# Substitutions in a minibinder against a Pseudomonas RNase A-like domain

The target was an RNase A-like domain-containing protein from Pseudomonas, possibly just one domain of it. Its binding site combined loops and strands with nearby helical residues. All structures and outcomes here were computed, and none was measured.

Target sequence: MIEKHIGRTDAQLAQRLDAEPHIPAASTFPDRSTAELSAARALAANERRIEKFLAGKKEKTTIRHTFTQPVGTSLLNGRTDYLPASKVLLVLKKDQQKPMGYFLLTGFPEV

Starting binder, 94 residues: MSLREAARRFLREFRRLIRELRAAGRPLSRDELELFEEKMDTFFQWLAFLTPDDDVIDEFLDLLDDFDNFDERQQQEFLRYIEEFIDEILRALD

Predicted complex (target, then binder):
Amino acid sequence: MIEKHIGRTDAQLAQRLDAEPHIPAASTFPDRSTAELSAARALAANERRIEKFLAGKKEKTTIRHTFTQPVGTSLLNGRTDYLPASKVLLVLKKDQQKPMGYFLLTGFPEV
Amino acid sequence: MSLREAARRFLREFRRLIRELRAAGRPLSRDELELFEEKMDTFFQWLAFLTPDDDVIDEFLDLLDDFDNFDERQQQEFLRYIEEFIDEILRALD
Repeated sequence: MIEKHIGRTDAQLAQRLDAEPHIPAASTFPDRSTAELSAARALAANERRIEKFLAGKKEKTTIRHTFTQPVGTSLLNGRTDYLPASKVLLVLKKDQQKPMGYFLLTGFPEV
Repeated sequence: MSLREAARRFLREFRRLIRELRAAGRPLSRDELELFEEKMDTFFQWLAFLTPDDDVIDEFLDLLDDFDNFDERQQQEFLRYIEEFIDEILRALD
């Protein structure tokens, strides 16, 4: 689900913006371990919001977390410089079949 | 080209598509649905980029989840809502 945001090279980020010229940015975690750790930390940092989400009627929610160090790289639309990304955005979706009551629908680093 | 200009360009193009779909006055064809879904994904990415307010994003996600179950009247109402929302964003970018 988030695999287009894992382990992408600078050239691949540029290629994505060439193919999808309307999106705001192309971003990547450097590897799967970083993606998984960043997601786990973002989930831990948002426990109260996730509890409210699970108790409420919404089927999806967005959470964000800002790290003290970069967790990935981003190329913004119209730019040629690659920026360190210190934030992550995750979209959670409810699923009663999961032990936690939800799963990660998508996630990516952001500047 | 600045991110502000890139956002405006996309939003104006998406608004034009929505106006065409509304003017057709019928349920979206399969090709129109595929194009609309592609543009909605891009629109979501811009919303996530432009606003830190996760509650605004969550409300949009809830409306989008219902679209597959909408009848023609509900589809037209949703298209009108998205057009108005795009207009608000474009005004804020000016």

The binder's first two helices lay against the target loop spanning His22 to Pro24. Its third helix presented aspartates to a basic patch that included target Arg49, Lys58, Lys60 and Arg64.

## 1. p.Glu59Gln

Relative to the starting design, p.Glu59Gln seemed to leave predicted complex formation unaffected. Binder Glu59, in helix 3, had only grazed target Lys58, and glutamine made no lasting contact. The charge apparently mattered little, and the starting design was retained.

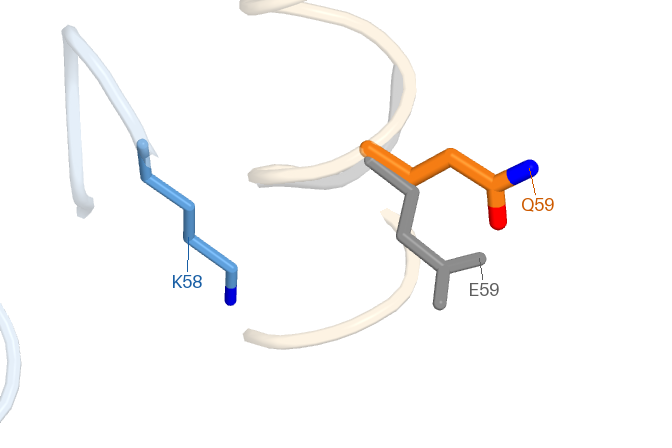
Binder p.Glu59Gln near target Lys58, with the old side chain gray, the new one orange and target residues blue. Here and below, any dashes link polar atoms that lie close in one sampled model; the description keeps to bonds found in a majority of the models.

## 2. p.Phe10Tyr

The p.Phe10Tyr variant brought no change in predicted binding from the starting design. Both rings rested against target His22 from helix 1, and the added hydroxyl found no new target partner. It was not kept.

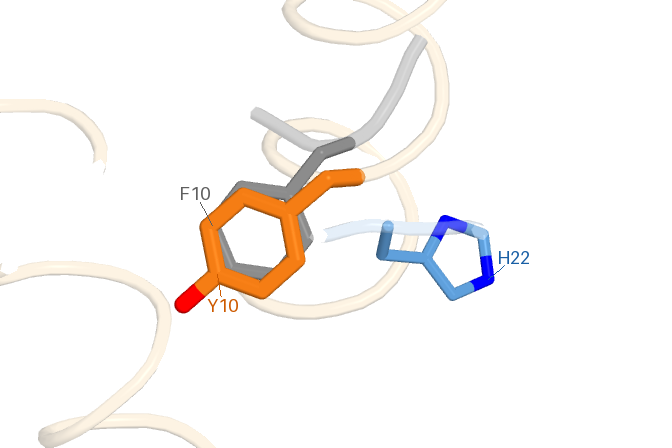
Binder p.Phe10Tyr beside target His22.

## 3. p.Trp46Phe

For p.Trp46Phe, predicted binding deteriorated. Binder Trp46, in helix 2, had hydrogen-bonded to the backbone of target His22 and leaned on Ile23 and Pro24. The variant could not be placed reliably on the target, so its contacts were uncertain. Phenylalanine is smaller and lacks the indole NH, and either loss may have mattered. Tryptophan stayed.

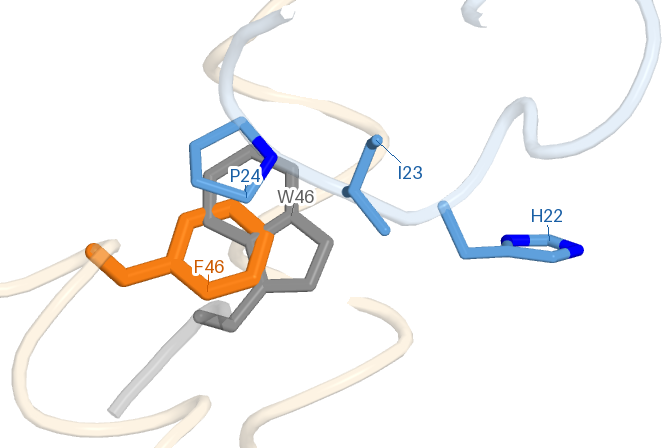
Binder p.Trp46Phe with target His22, Ile23 and Pro24.

## 4. p.Leu3Phe

With p.Leu3Phe in place, predicted binding was stronger than for the starting design. In helix 1, leucine had touched target Leu76 and Asn77, whereas phenylalanine spanned Pro24 and Leu76, plausibly covering more nonpolar surface. Binder Ala6 now met target Asn77 and binder Phe49 reached target Ala25, although binder Asp54 lost touch with target Thr62. This became the best design so far.

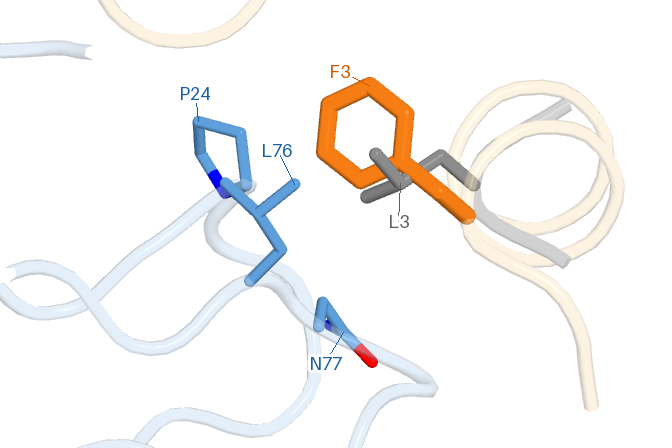
Binder p.Leu3Phe among target Pro24, Leu76 and Asn77.

## 5. p.Gln45Glu

The predicted binding verdict on p.Gln45Glu was strongly unfavorable. Binder Gln45, in helix 2, had lain against target Ile23 and Pro24; glutamate met Pro24 and Phe108. The backbone hydrogen bond from binder Ala48 to target Arg64 disappeared, as did salt bridges from binder Asp55 to target Arg49 and binder Asp58 to target Lys58. Burying a charge among nonpolar residues was probably costly. The variant was dropped.

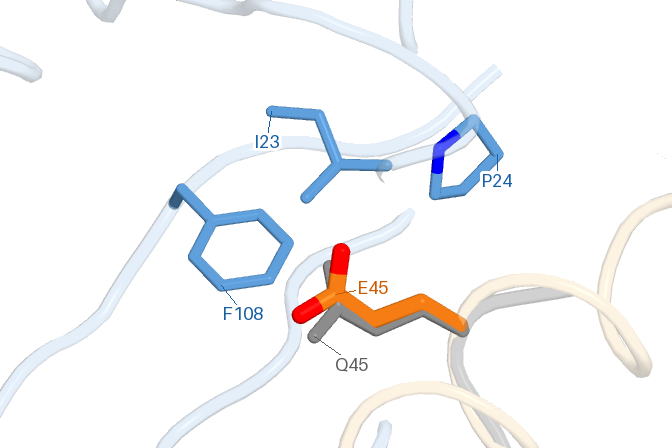
Binder p.Gln45Glu with target Ile23, Pro24 and Phe108, the old binder overlaid on the new pose.

## 6. p.Gln45Phe

The model indicated that p.Gln45Phe left the interface about as strong as before. The ring preserved the contacts with target Ile23 and Pro24, and both it and binder Phe49 reached target Phe108. Tolerance of this bulk suggested that glutamate's problem had been charge. The extra contacts gave no evident benefit, and glutamine stayed.

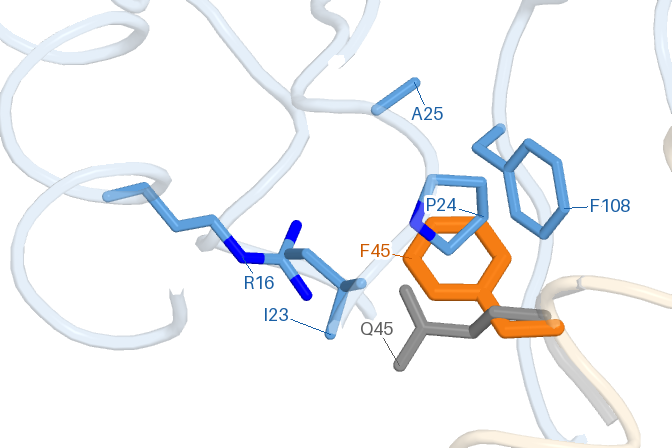
Binder p.Gln45Phe with target Arg16, Ile23, Pro24, Ala25 and Phe108.

## 7. p.Leu47Glu

Relative to the best design so far, p.Leu47Glu seemed to strongly disfavor predicted complex formation. Binder Leu47, in helix 2, had only brushed target Arg64, and the variant had no trustworthy bound arrangement. So marginal a contact did not explain the loss; the leucine may have supported the binder's own fold. It was retained.

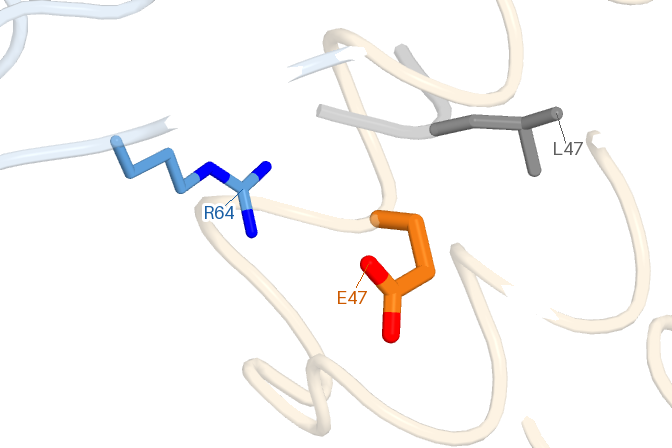
Binder p.Leu47Glu near target Arg64.

## 8. p.Asp54Leu

The p.Asp54Leu variant was a large predicted improvement on the best design so far. Binder Asp54, in helix 3, had formed a salt bridge with target Arg64. Leucine instead nestled against target Arg49, Thr62, Ile63 and Arg64.

Binder Thr51 lost its backbone hydrogen bond to target Arg64, and binder Asp58 lost its contact and salt bridge with target Lys58. Nonpolar packing, probably including the arginines' hydrocarbon stems, appeared to outweigh these losses. Leu54 was carried forward alongside Phe3.

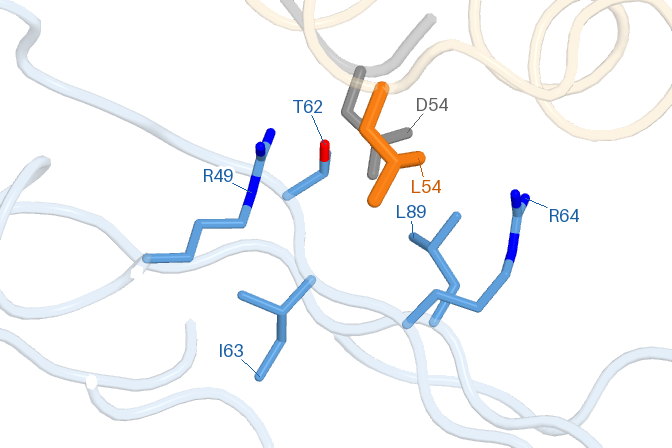
Binder p.Asp54Leu among target Arg49, Thr62, Ile63, Arg64 and Leu89.

## 9. p.Leu61Ala

For p.Leu61Ala, predicted binding deteriorated sharply. Binder Leu61, in helix 3, had lightly touched target Lys60, Thr62 and Val91. Alanine held no stable contact, and binder Leu54 parted from target Arg49. The leucine may have filled space or braced the helix more than its faint contacts implied. The substitution was discarded.

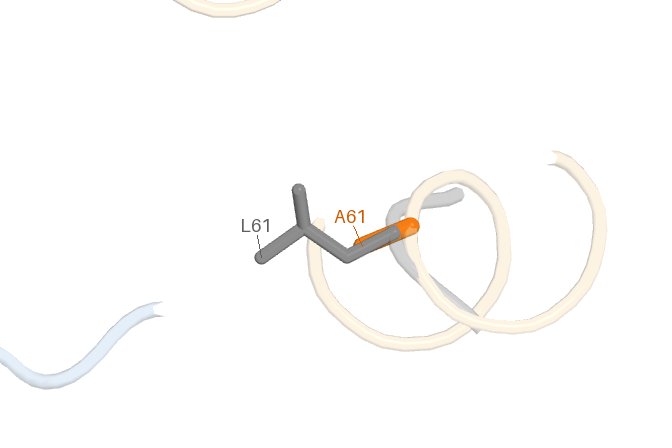
Binder p.Leu61Ala, the old binder overlaid on the new pose, with no target residue near enough to show.

## 10. p.Ala48Ser

With p.Ala48Ser in place, predicted binding was much weaker than for the best design so far. This helix 2 residue kept its backbone hydrogen bond to target Arg64 and added a hydrogen bond to target Glu110, while binder Asp62 gained contact with target Lys58. These gains did not explain the result, though stripping water from a hydroxyl can cost more than a new bond repays. Alanine stayed.

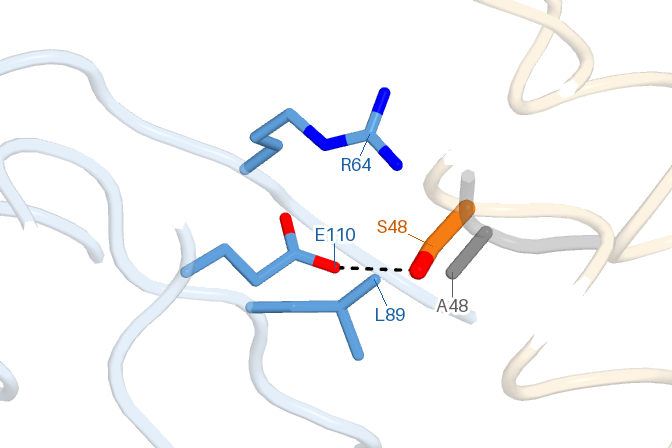
Binder p.Ala48Ser with target Arg64, Leu89 and Glu110.

## 11. p.Phe49Val

The predicted binding verdict on p.Phe49Val was neutral. Binder Phe49, in helix 2, had covered target Pro24, Ala25 and Leu76, while valine reached only Pro24. The ring's extra reach seemed dispensable, but with no gain the substitution was not adopted.

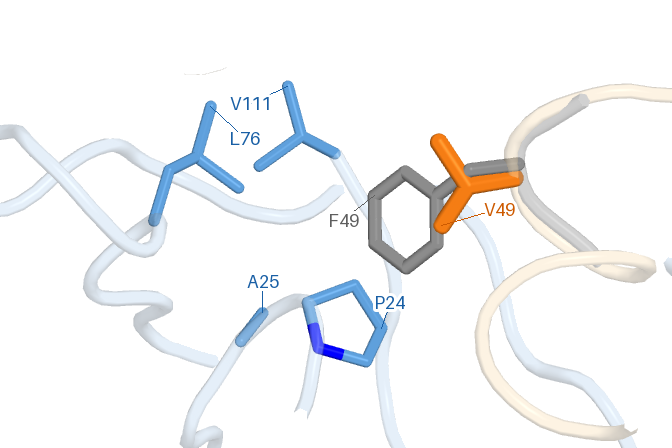
Binder p.Phe49Val with target Pro24, Ala25, Leu76 and Val111.

## 12. p.Glu13Asp

The model indicated that p.Glu13Asp left binding essentially unchanged. Binder Glu13, in helix 1, had hydrogen-bonded to target His22, and the shorter aspartate made no persistent contact. That bond apparently contributed little, perhaps because water could replace it. Glutamate was retained.

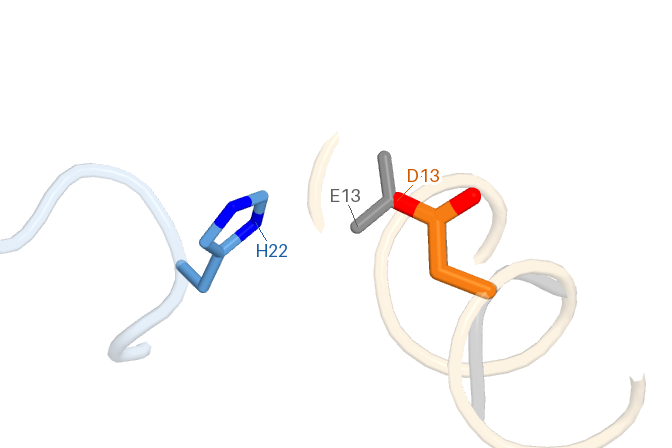
Binder p.Glu13Asp near target His22.

## 13. p.Ala48Lys

Relative to the best design so far, p.Ala48Lys seemed to strongly disfavor predicted complex formation. Lysine formed a salt bridge with target Glu110, but the backbone hydrogen bond to target Arg64 was gone. Binder Leu54 lost target Arg49, Thr62 and Ile63, while binder Phe3 picked up target Asn77. Taken with serine, this suggested a snug spot unsuited to larger, polar side chains. Alanine again stayed.

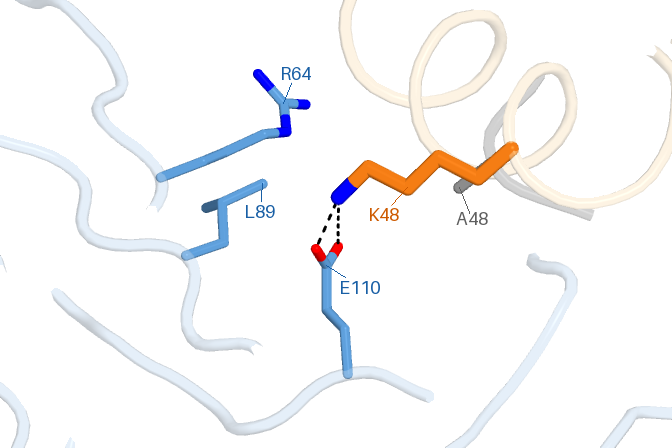
Binder p.Ala48Lys with target Arg64, Leu89 and Glu110, the old binder overlaid on the new pose.

## 14. p.Asp62Asn

The p.Asp62Asn variant was a predicted improvement on the best design so far. Binder Asp62, in helix 3, had scarcely reached target Lys58. Asparagine settled against it and hydrogen-bonded to the backbone of target Glu59 and Lys60. An amide can donate hydrogen bonds where a carboxylate cannot, which likely suited this loop. Asn62 was carried forward with Phe3 and Leu54.

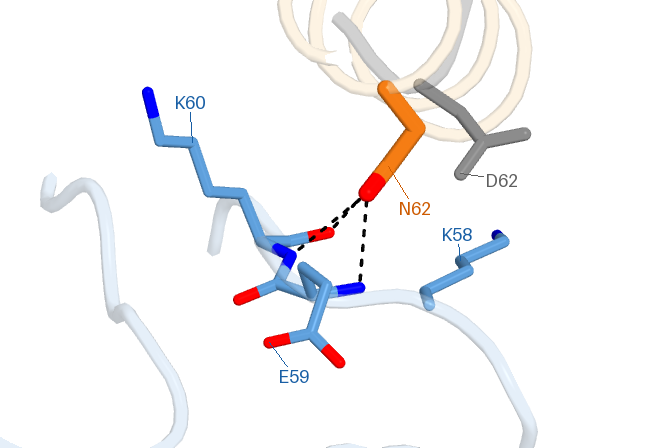
Binder p.Asp62Asn with target Lys58, Glu59 and Lys60.

## 15. p.Phe49Val

For p.Phe49Val, now combined with binder Asn62, predicted binding held steady against the best design so far. Valine again kept target Pro24 and gave up Ala25 and Leu76, supporting the view that this position did not need a ring. Phenylalanine remained.

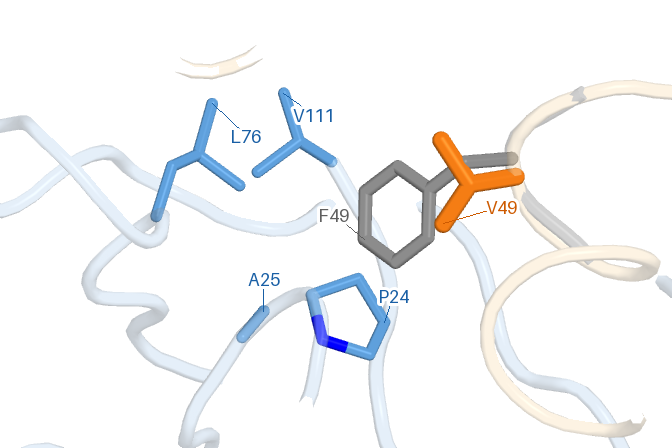
Binder p.Phe49Val with target Pro24, Ala25, Leu76 and Val111.

## 16. p.Glu38Arg

With p.Glu38Arg in place, predicted binding was about the same as for the best design so far. Neither side chain at this helix 2 position engaged the target consistently, which probably explained why reversing the charge made no difference. It was not kept.

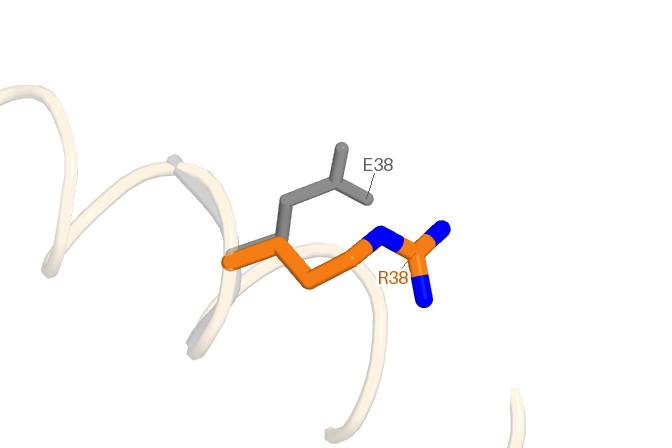
Binder p.Glu38Arg, with no target residue near enough to show.

## What the predictions favored for this target

The best design overall was p.Leu3Phe + p.Asp54Leu + p.Asp62Asn. It was predicted to bind far better than the start, with a confidently modelled interface.

Final binder: MSFREAARRFLREFRRLIRELRAAGRPLSRDELELFEEKMDTFFQWLAFLTPDLDVIDEFLNLLDDFDNFDERQQQEFLRYIEEFIDEILRALD

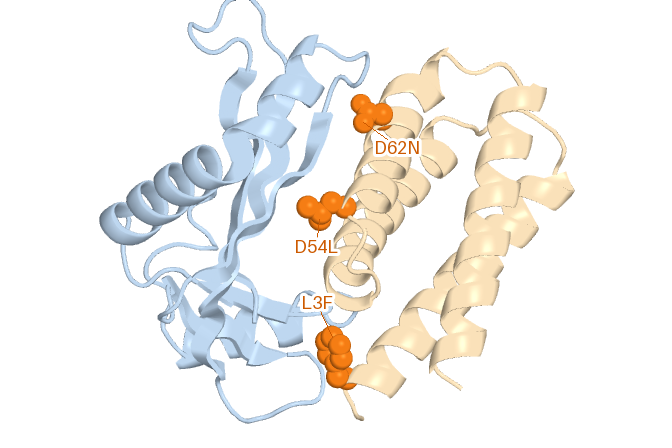
The final complex, with the target pale blue, the binder pale orange and the changed side chains as orange spheres.

At the target's His22 to Pro24 loop, the predictions favored tryptophan at binder position 46, an uncharged residue at 45, and phenylalanine at 3 bridging to target Leu76. Along the target's strand and adjoining loop, they favored leucine at binder position 54, small nonpolar alanine at 48, and asparagine at 62 to bond with the target backbone. Binder Asp55 and Asp58 paired with target Arg49, and binder Asp65 with target Lys60, though these aspartates were never varied.

Binder positions 10, 13, 38, 49 and 59 tolerated the substitutions tried. The predictions argued against glutamate at 45 or 47, shrinking Trp46 or Leu61, and reaching for target Glu110 from position 48. Even on this basic surface, a well-placed nonpolar or neutral polar side chain could be preferable to an acid.